Side-chain swaps in a minibinder against nucleoid-associated protein H7338_01405

Our target was nucleoid-associated protein H7338_01405, from the Terrabacteria group: MRNLGGGMGDMGKIMKQAQQMQAKLLEAQNELASVEVQGTSGGGLVKITVTGKHEVKSVTIAKEAVDPEDVETLEDLVLAACRDAISKANAVAQGKMNDATGGMPIPGMDKMF

The minibinder we started from was this: SLSPEERELIERLEFRRRISQAFAELFRAFLARPGVSEGDRRILEEGIREDERQIRDYERQIEELQQ

Every structure and binding effect you will meet here was predicted by computer, and none was measured in a laboratory.

1. The predicted effect of F23N, R33Y and D40A on binding, judged against the starting design, was a large reduction. Phe23, on the binder's first helix, had nestled against the target's Ala18, Met21, Gln22 and Leu25. Asp40, on its second helix, had leaned on target Met11, while Arg33, in its loop, had no regular partner. The candidate could not be placed reliably, and no single swap could be blamed. The start remained our baseline, the design to beat.

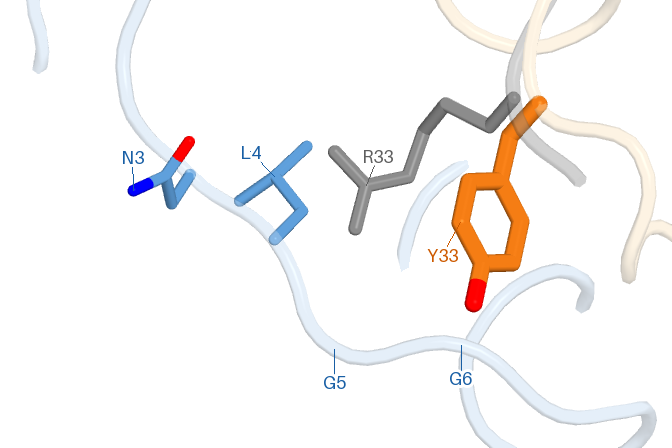
R33Y is laid onto the earlier pose near target Asn3, Leu4, Gly5 and Gly6, with the old side chain gray, the new one orange and target residues blue. Dashes in these pictures mark polar contacts in a single prediction; the text follows the consensus of the predictions, so the two can differ.

2. With I19V, the binder was predicted to be tighter than the baseline. On the first helix, isoleucine had rested against the target's Gln22, Leu25 and Met112; valine met Gln22 and Leu26. Valine is also branched and nonpolar but one carbon smaller, so perhaps it let the helix settle more comfortably. We carried it forward.

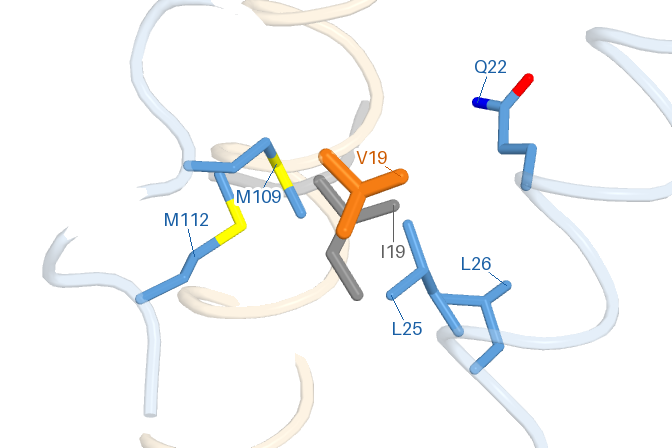
I19V is shown with target Gln22, Leu25, Leu26, Met109 and Met112.

3. The sequence containing E11A was modelled to bind about as tightly as the baseline. Binder Glu11, on the first helix, had only grazed the target's Gln29 and Lys53, and alanine still grazed Gln29. There was apparently little to lose, and the baseline stood.

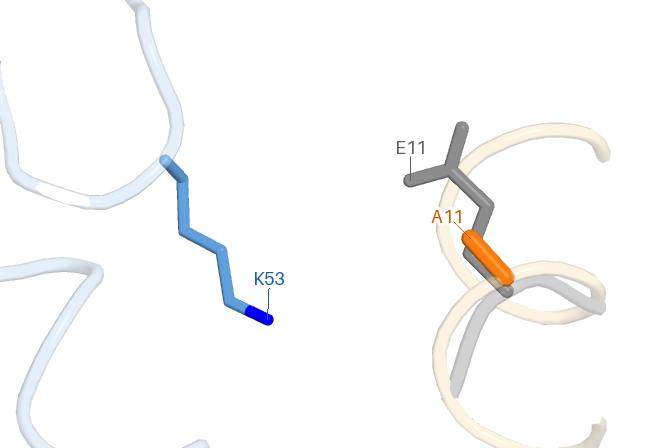
E11A is shown beside target Lys53.

4. The computed effect of D40S was neutral. Serine lay against target Met11 as aspartate had, and binder Val19 picked up target Met109. That suggested the negative charge at position 40 was dispensable. The swap was not kept.

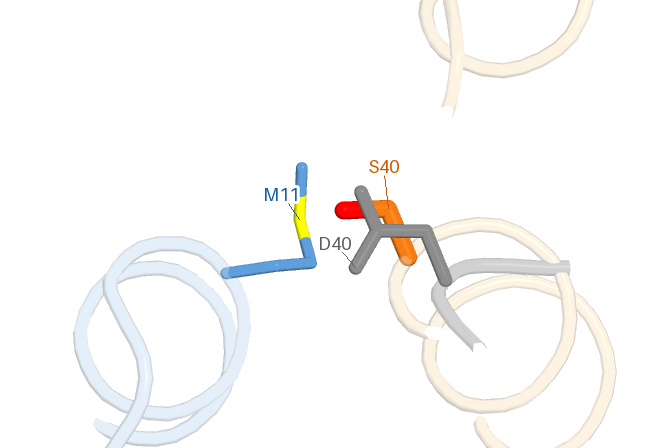
D40S is shown beside target Met11.

5. For F23L, F30A and D40H, the prediction was a far looser binder. In the baseline, Phe23 had covered the target helix from Ala18 to Leu25, Phe30 had met target Ile14, and Asp40 target Met11. The candidate had no dependable pose. Removing two aromatic rings from the first helix plausibly cost too much nonpolar surface, though the histidine could have contributed. We kept none of the three.

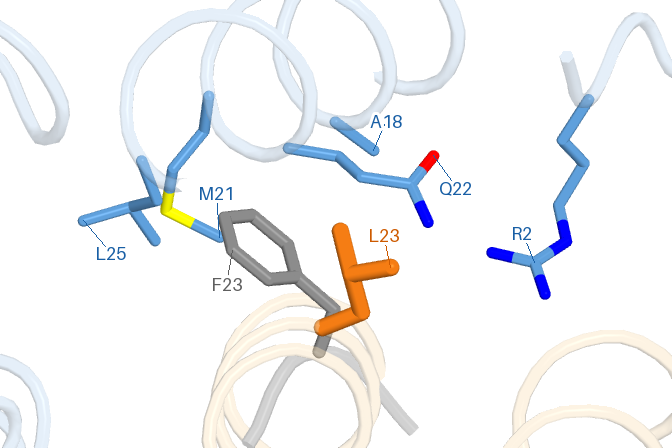
F23L is shown with target Arg2, Ala18, Met21, Gln22 and Leu25.

6. The candidate containing A22G and Q54K was predicted to bind more tightly. Binder Ala22 had sat against target Met109, whereas glycine just brushed Ile106 and Pro107 in the same target loop. Along the first helix, Phe15 and Val19 now reached target Met109, giving up target Phe113 and Leu26 respectively, and Glu25 reached target Pro107. On the second helix, Lys54 skimmed target Gln22, as glutamine had. Losing a methyl group may have let the loop settle differently, but neither swap was tested alone. Both entered the baseline.

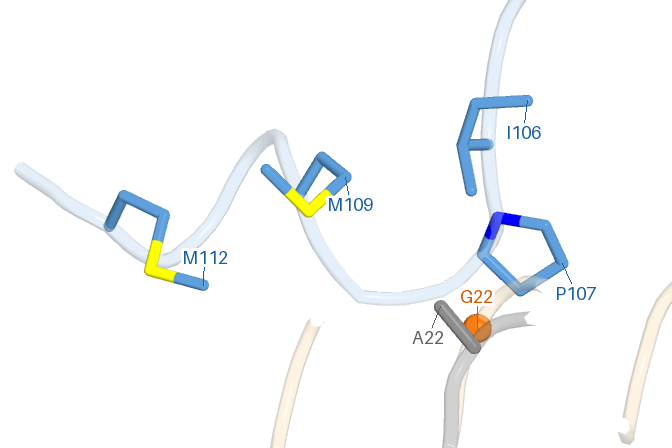
A22G is shown with target Ile106, Pro107, Met109 and Met112.

7. The effect of E11D on predicted binding was negligible. The shorter acid stayed at the fringe of target Gln29. Binder Arg12 gained a hydrogen bond to target Asn30, and binder Phe15 regained target Phe113, yet neither translated into an advantage. The baseline kept its glutamate.

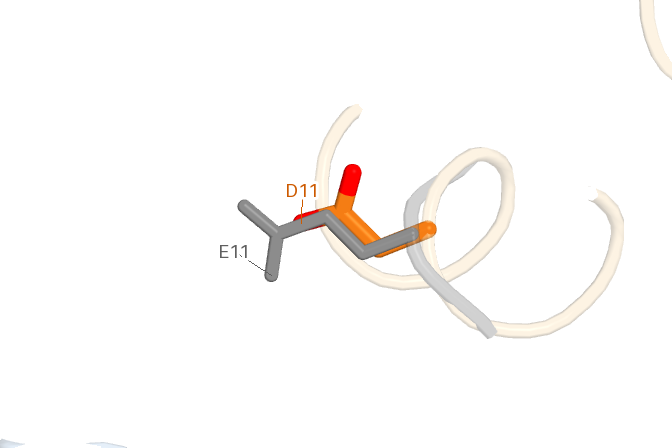
E11D is shown with no target residue close enough to draw.

8. With F27A, the binder was expected to be far looser than the baseline. The ring of Phe27, on the first helix, had lain across the target's Met15 and Ala18, and alanine held no lasting contact. A new contact between binder Ile43 and target Gly12 did not compensate. Because this swap came alone, it argued strongly for a large side chain covering that nonpolar patch. Phe27 stayed.

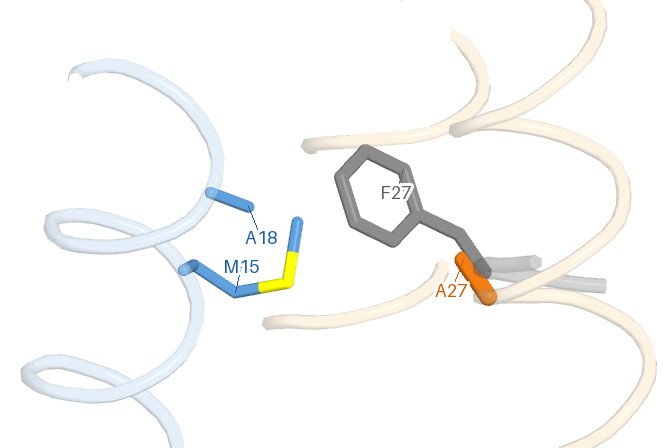
F27A is shown with target Met15 and Ala18.

9. The sequence containing F23N bound far more loosely in the prediction. Binder Phe23 had bridged the target's helical Ala18, Met21, Gln22 and Leu25 and its loop residue Ile106; with asparagine, no trustworthy pose emerged. A small polar amide was presumably a poor substitute in such greasy surroundings. This swap alone might have accounted for the first candidate's result, and we set it aside.

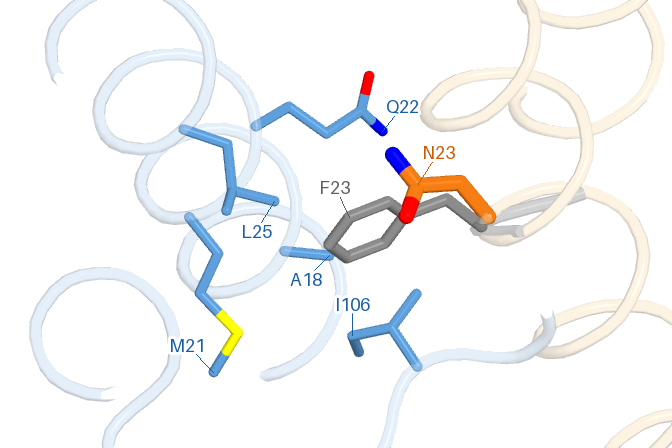
F23N is laid onto the earlier pose among target Ala18, Met21, Gln22, Leu25 and Ile106.

10. The combined effect of E11D, R12Q and R16K on modelled binding was neutral. All three sat early in the first helix. Asp11 had no stable partner, Gln12 traded arginine's contact with target Gln29 for a faint one with Lys53, and Lys16 rested on target Leu26 as arginine had. Binder Phe15 also let go of target Met109. This stretch seemed tolerant of polar substitutes, and the baseline was unchanged.

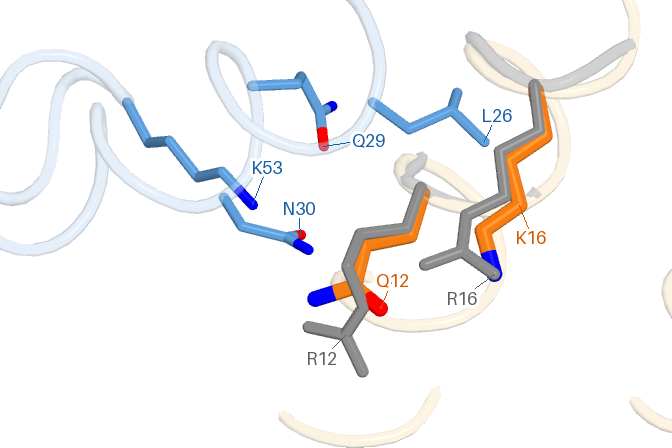
R16K and R12Q are shown with target Leu26, Gln29, Asn30 and Lys53.

11. For R16A, F30M and D51E, the prediction was a tighter binder. Ala16 largely withdrew from target Leu26. Where binder Phe30 had by now only grazed target Ile14, the flexible Met30 settled against target Met11. On the second helix, Glu51 preserved aspartate's hydrogen bond to target Gln22, and Lys54 now bonded to that glutamine too, although binder Phe23 lost target Leu25. Better nonpolar fit or better polar reach could explain the gain, but the swaps could not be separated. All three went forward.

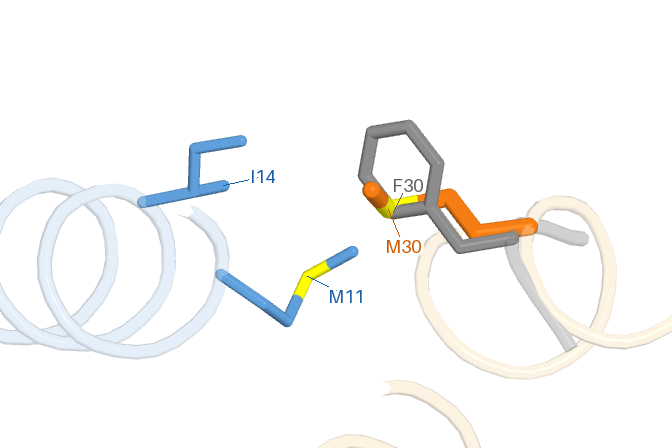
F30M is shown with target Met11 and Ile14.

12. The candidate containing R12Q was computed to bind with essentially unchanged tightness. Binder Arg12 had made a hydrogen bond to target Asn30, which glutamine scarcely reached. A bond at the rim competes with water, which may be why it counted for so little. Arginine remained.

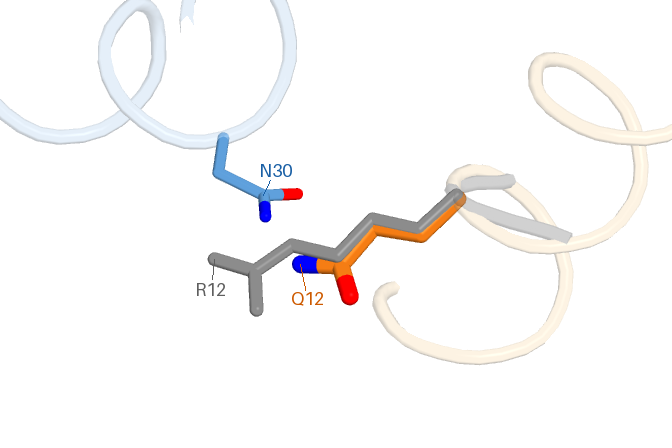
R12Q is shown beside target Asn30.

13. The predicted effect of E63A was neutral. Near the end of the binder's second helix, neither glutamate nor alanine engaged the target consistently, so there was presumably nothing to disturb. The baseline held.

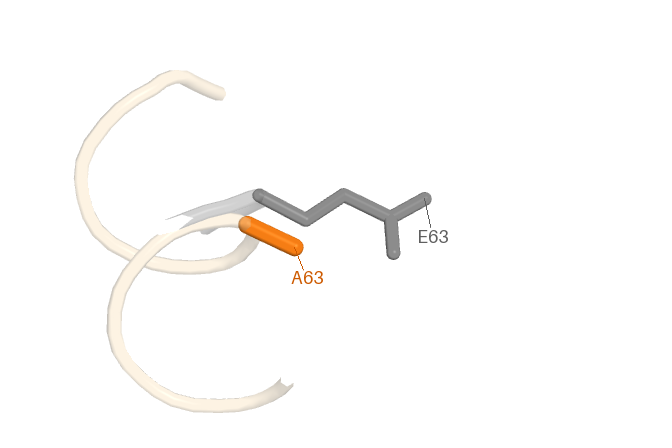
E63A is shown with no target residue near enough to draw.

14. With E11D, now on the newer baseline, the binder was predicted to be on par. This time binder Glu11 had formed a salt bridge with target Lys53, and the shorter aspartate lost it. The contacts alone would have suggested a penalty, so that charge pair was probably worth little. We stayed with glutamate.

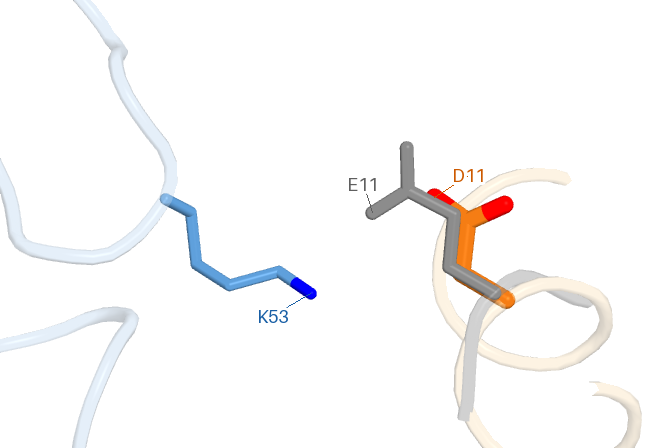
E11D is shown beside target Lys53.

15. The sequence containing R18M and E50Q was modelled to hold the target about as firmly as before. On the first helix, Met18 kept arginine's contact with target Met112 and added Met109. On the second, position 50 only skimmed target Gln19 either way. Arginine's hydrocarbon stem may already have supplied much of what methionine offered. Neither swap was adopted.

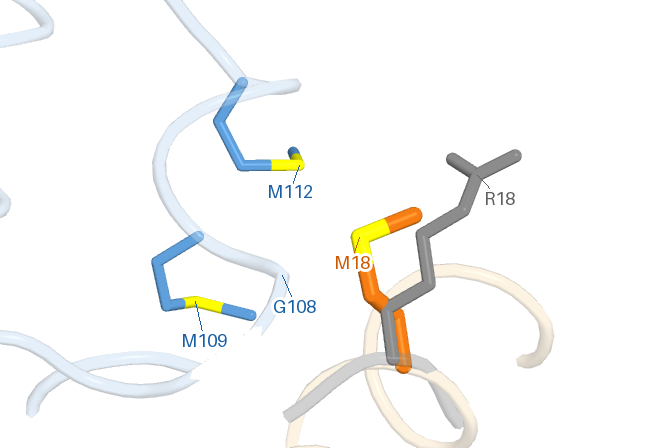
R18M is shown with target Gly108, Met109 and Met112.

16. The effect of I43L, L44A and E51R on computed binding was a large reduction. On the second helix, Ile43 had pressed against the target's Met11 and Met15, whereas leucine merely brushed them and Gly12. Ala44 still met target Met11, and Arg51 still hydrogen-bonded to target Gln22, but Lys54 no longer did. Contacts on the first helix shifted too: Phe15 exchanged target Met97 for Phe113, Val19 lost target Met109, Ser20 bonded to target Gln22, and Met30 gained target Ile14. Poorer packing around the methionines, or a new positive charge beside binder Lys54, could have been responsible. All three were discarded.

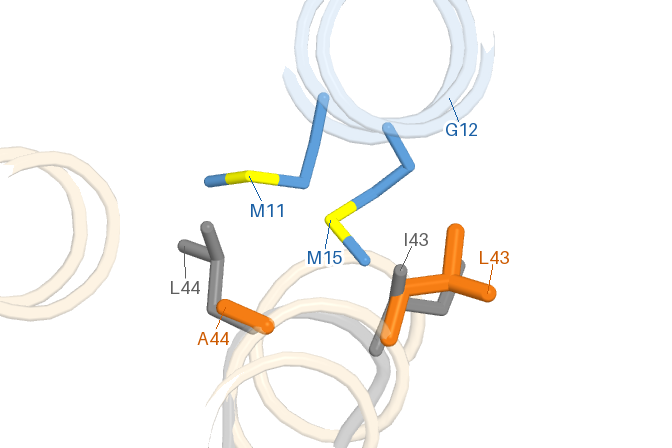
I43L and L44A are shown with target Met11, Gly12 and Met15.

17. With R12H, G22Y and K54L, the binder was expected to be looser. His12 lay against the target's Leu26 and Asn30 and hydrogen-bonded to Gln29 instead of Asn30, while Leu54 could not maintain the bond to target Gln22. Tyr22 reached target Ile106, but binder Val19, Phe23 and Glu25 lost their respective holds on target Met109, Ile106 and Pro107. The bulky ring may have displaced that loop, although its share of the loss was uncertain. The baseline stayed.

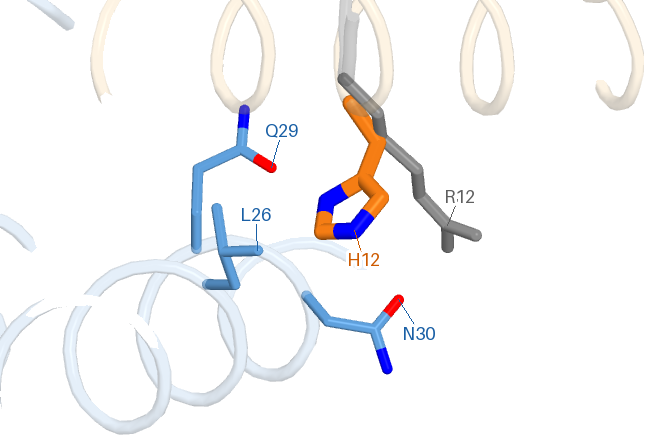
R12H is shown with target Leu26, Gln29 and Asn30.

Our best design was therefore candidate 11, carrying R16A, I19V, A22G, F30M, D51E and Q54K. It was predicted to bind far better than the start, with a confidently modelled interface, and its sequence was this: SLSPEERELIERLEFARRVSQGFAELFRAMLARPGVSEGDRRILEEGIREEERKIRDYERQIEELQQ

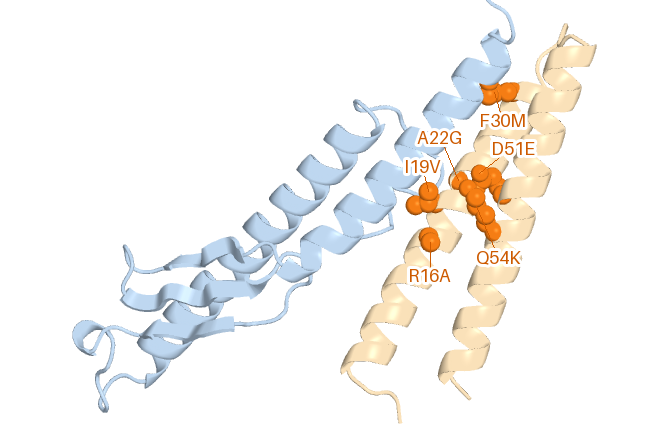
The whole final complex is shown with the target pale blue, the binder pale orange and the side chains that differ from the start as orange spheres.

So what did this target want? Above all, the predictions favored a nonpolar face matched to its methionine-rich helix and loop. The clearest evidence was for the binder's aromatic Phe23 and Phe27, covering the target helix from Met15 to Gln22. Binder Phe15 made broad contacts too, though it was never swapped. Between them, the predictions preferred compact residues: valine at 19 and, less certainly, glycine at 22, beside the target loop.

The favored design also surrounded target Met11 with nonpolar Met30, Ile43 and Leu44, and offered target Gln22 hydrogen bonds from Glu51 and Lys54, although those positions were only ever changed in groups. Binder positions 11, 12, 16, 18, 40, 50 and 63 tolerated substitutes, even when a salt bridge or hydrogen bond at the rim disappeared. What the predictions warned against was putting a small polar residue at 23 or trimming 27 to alanine and, more tentatively, crowding position 22, reshaping the side chains at 43 and 44, or breaking up the polar pair facing target Gln22.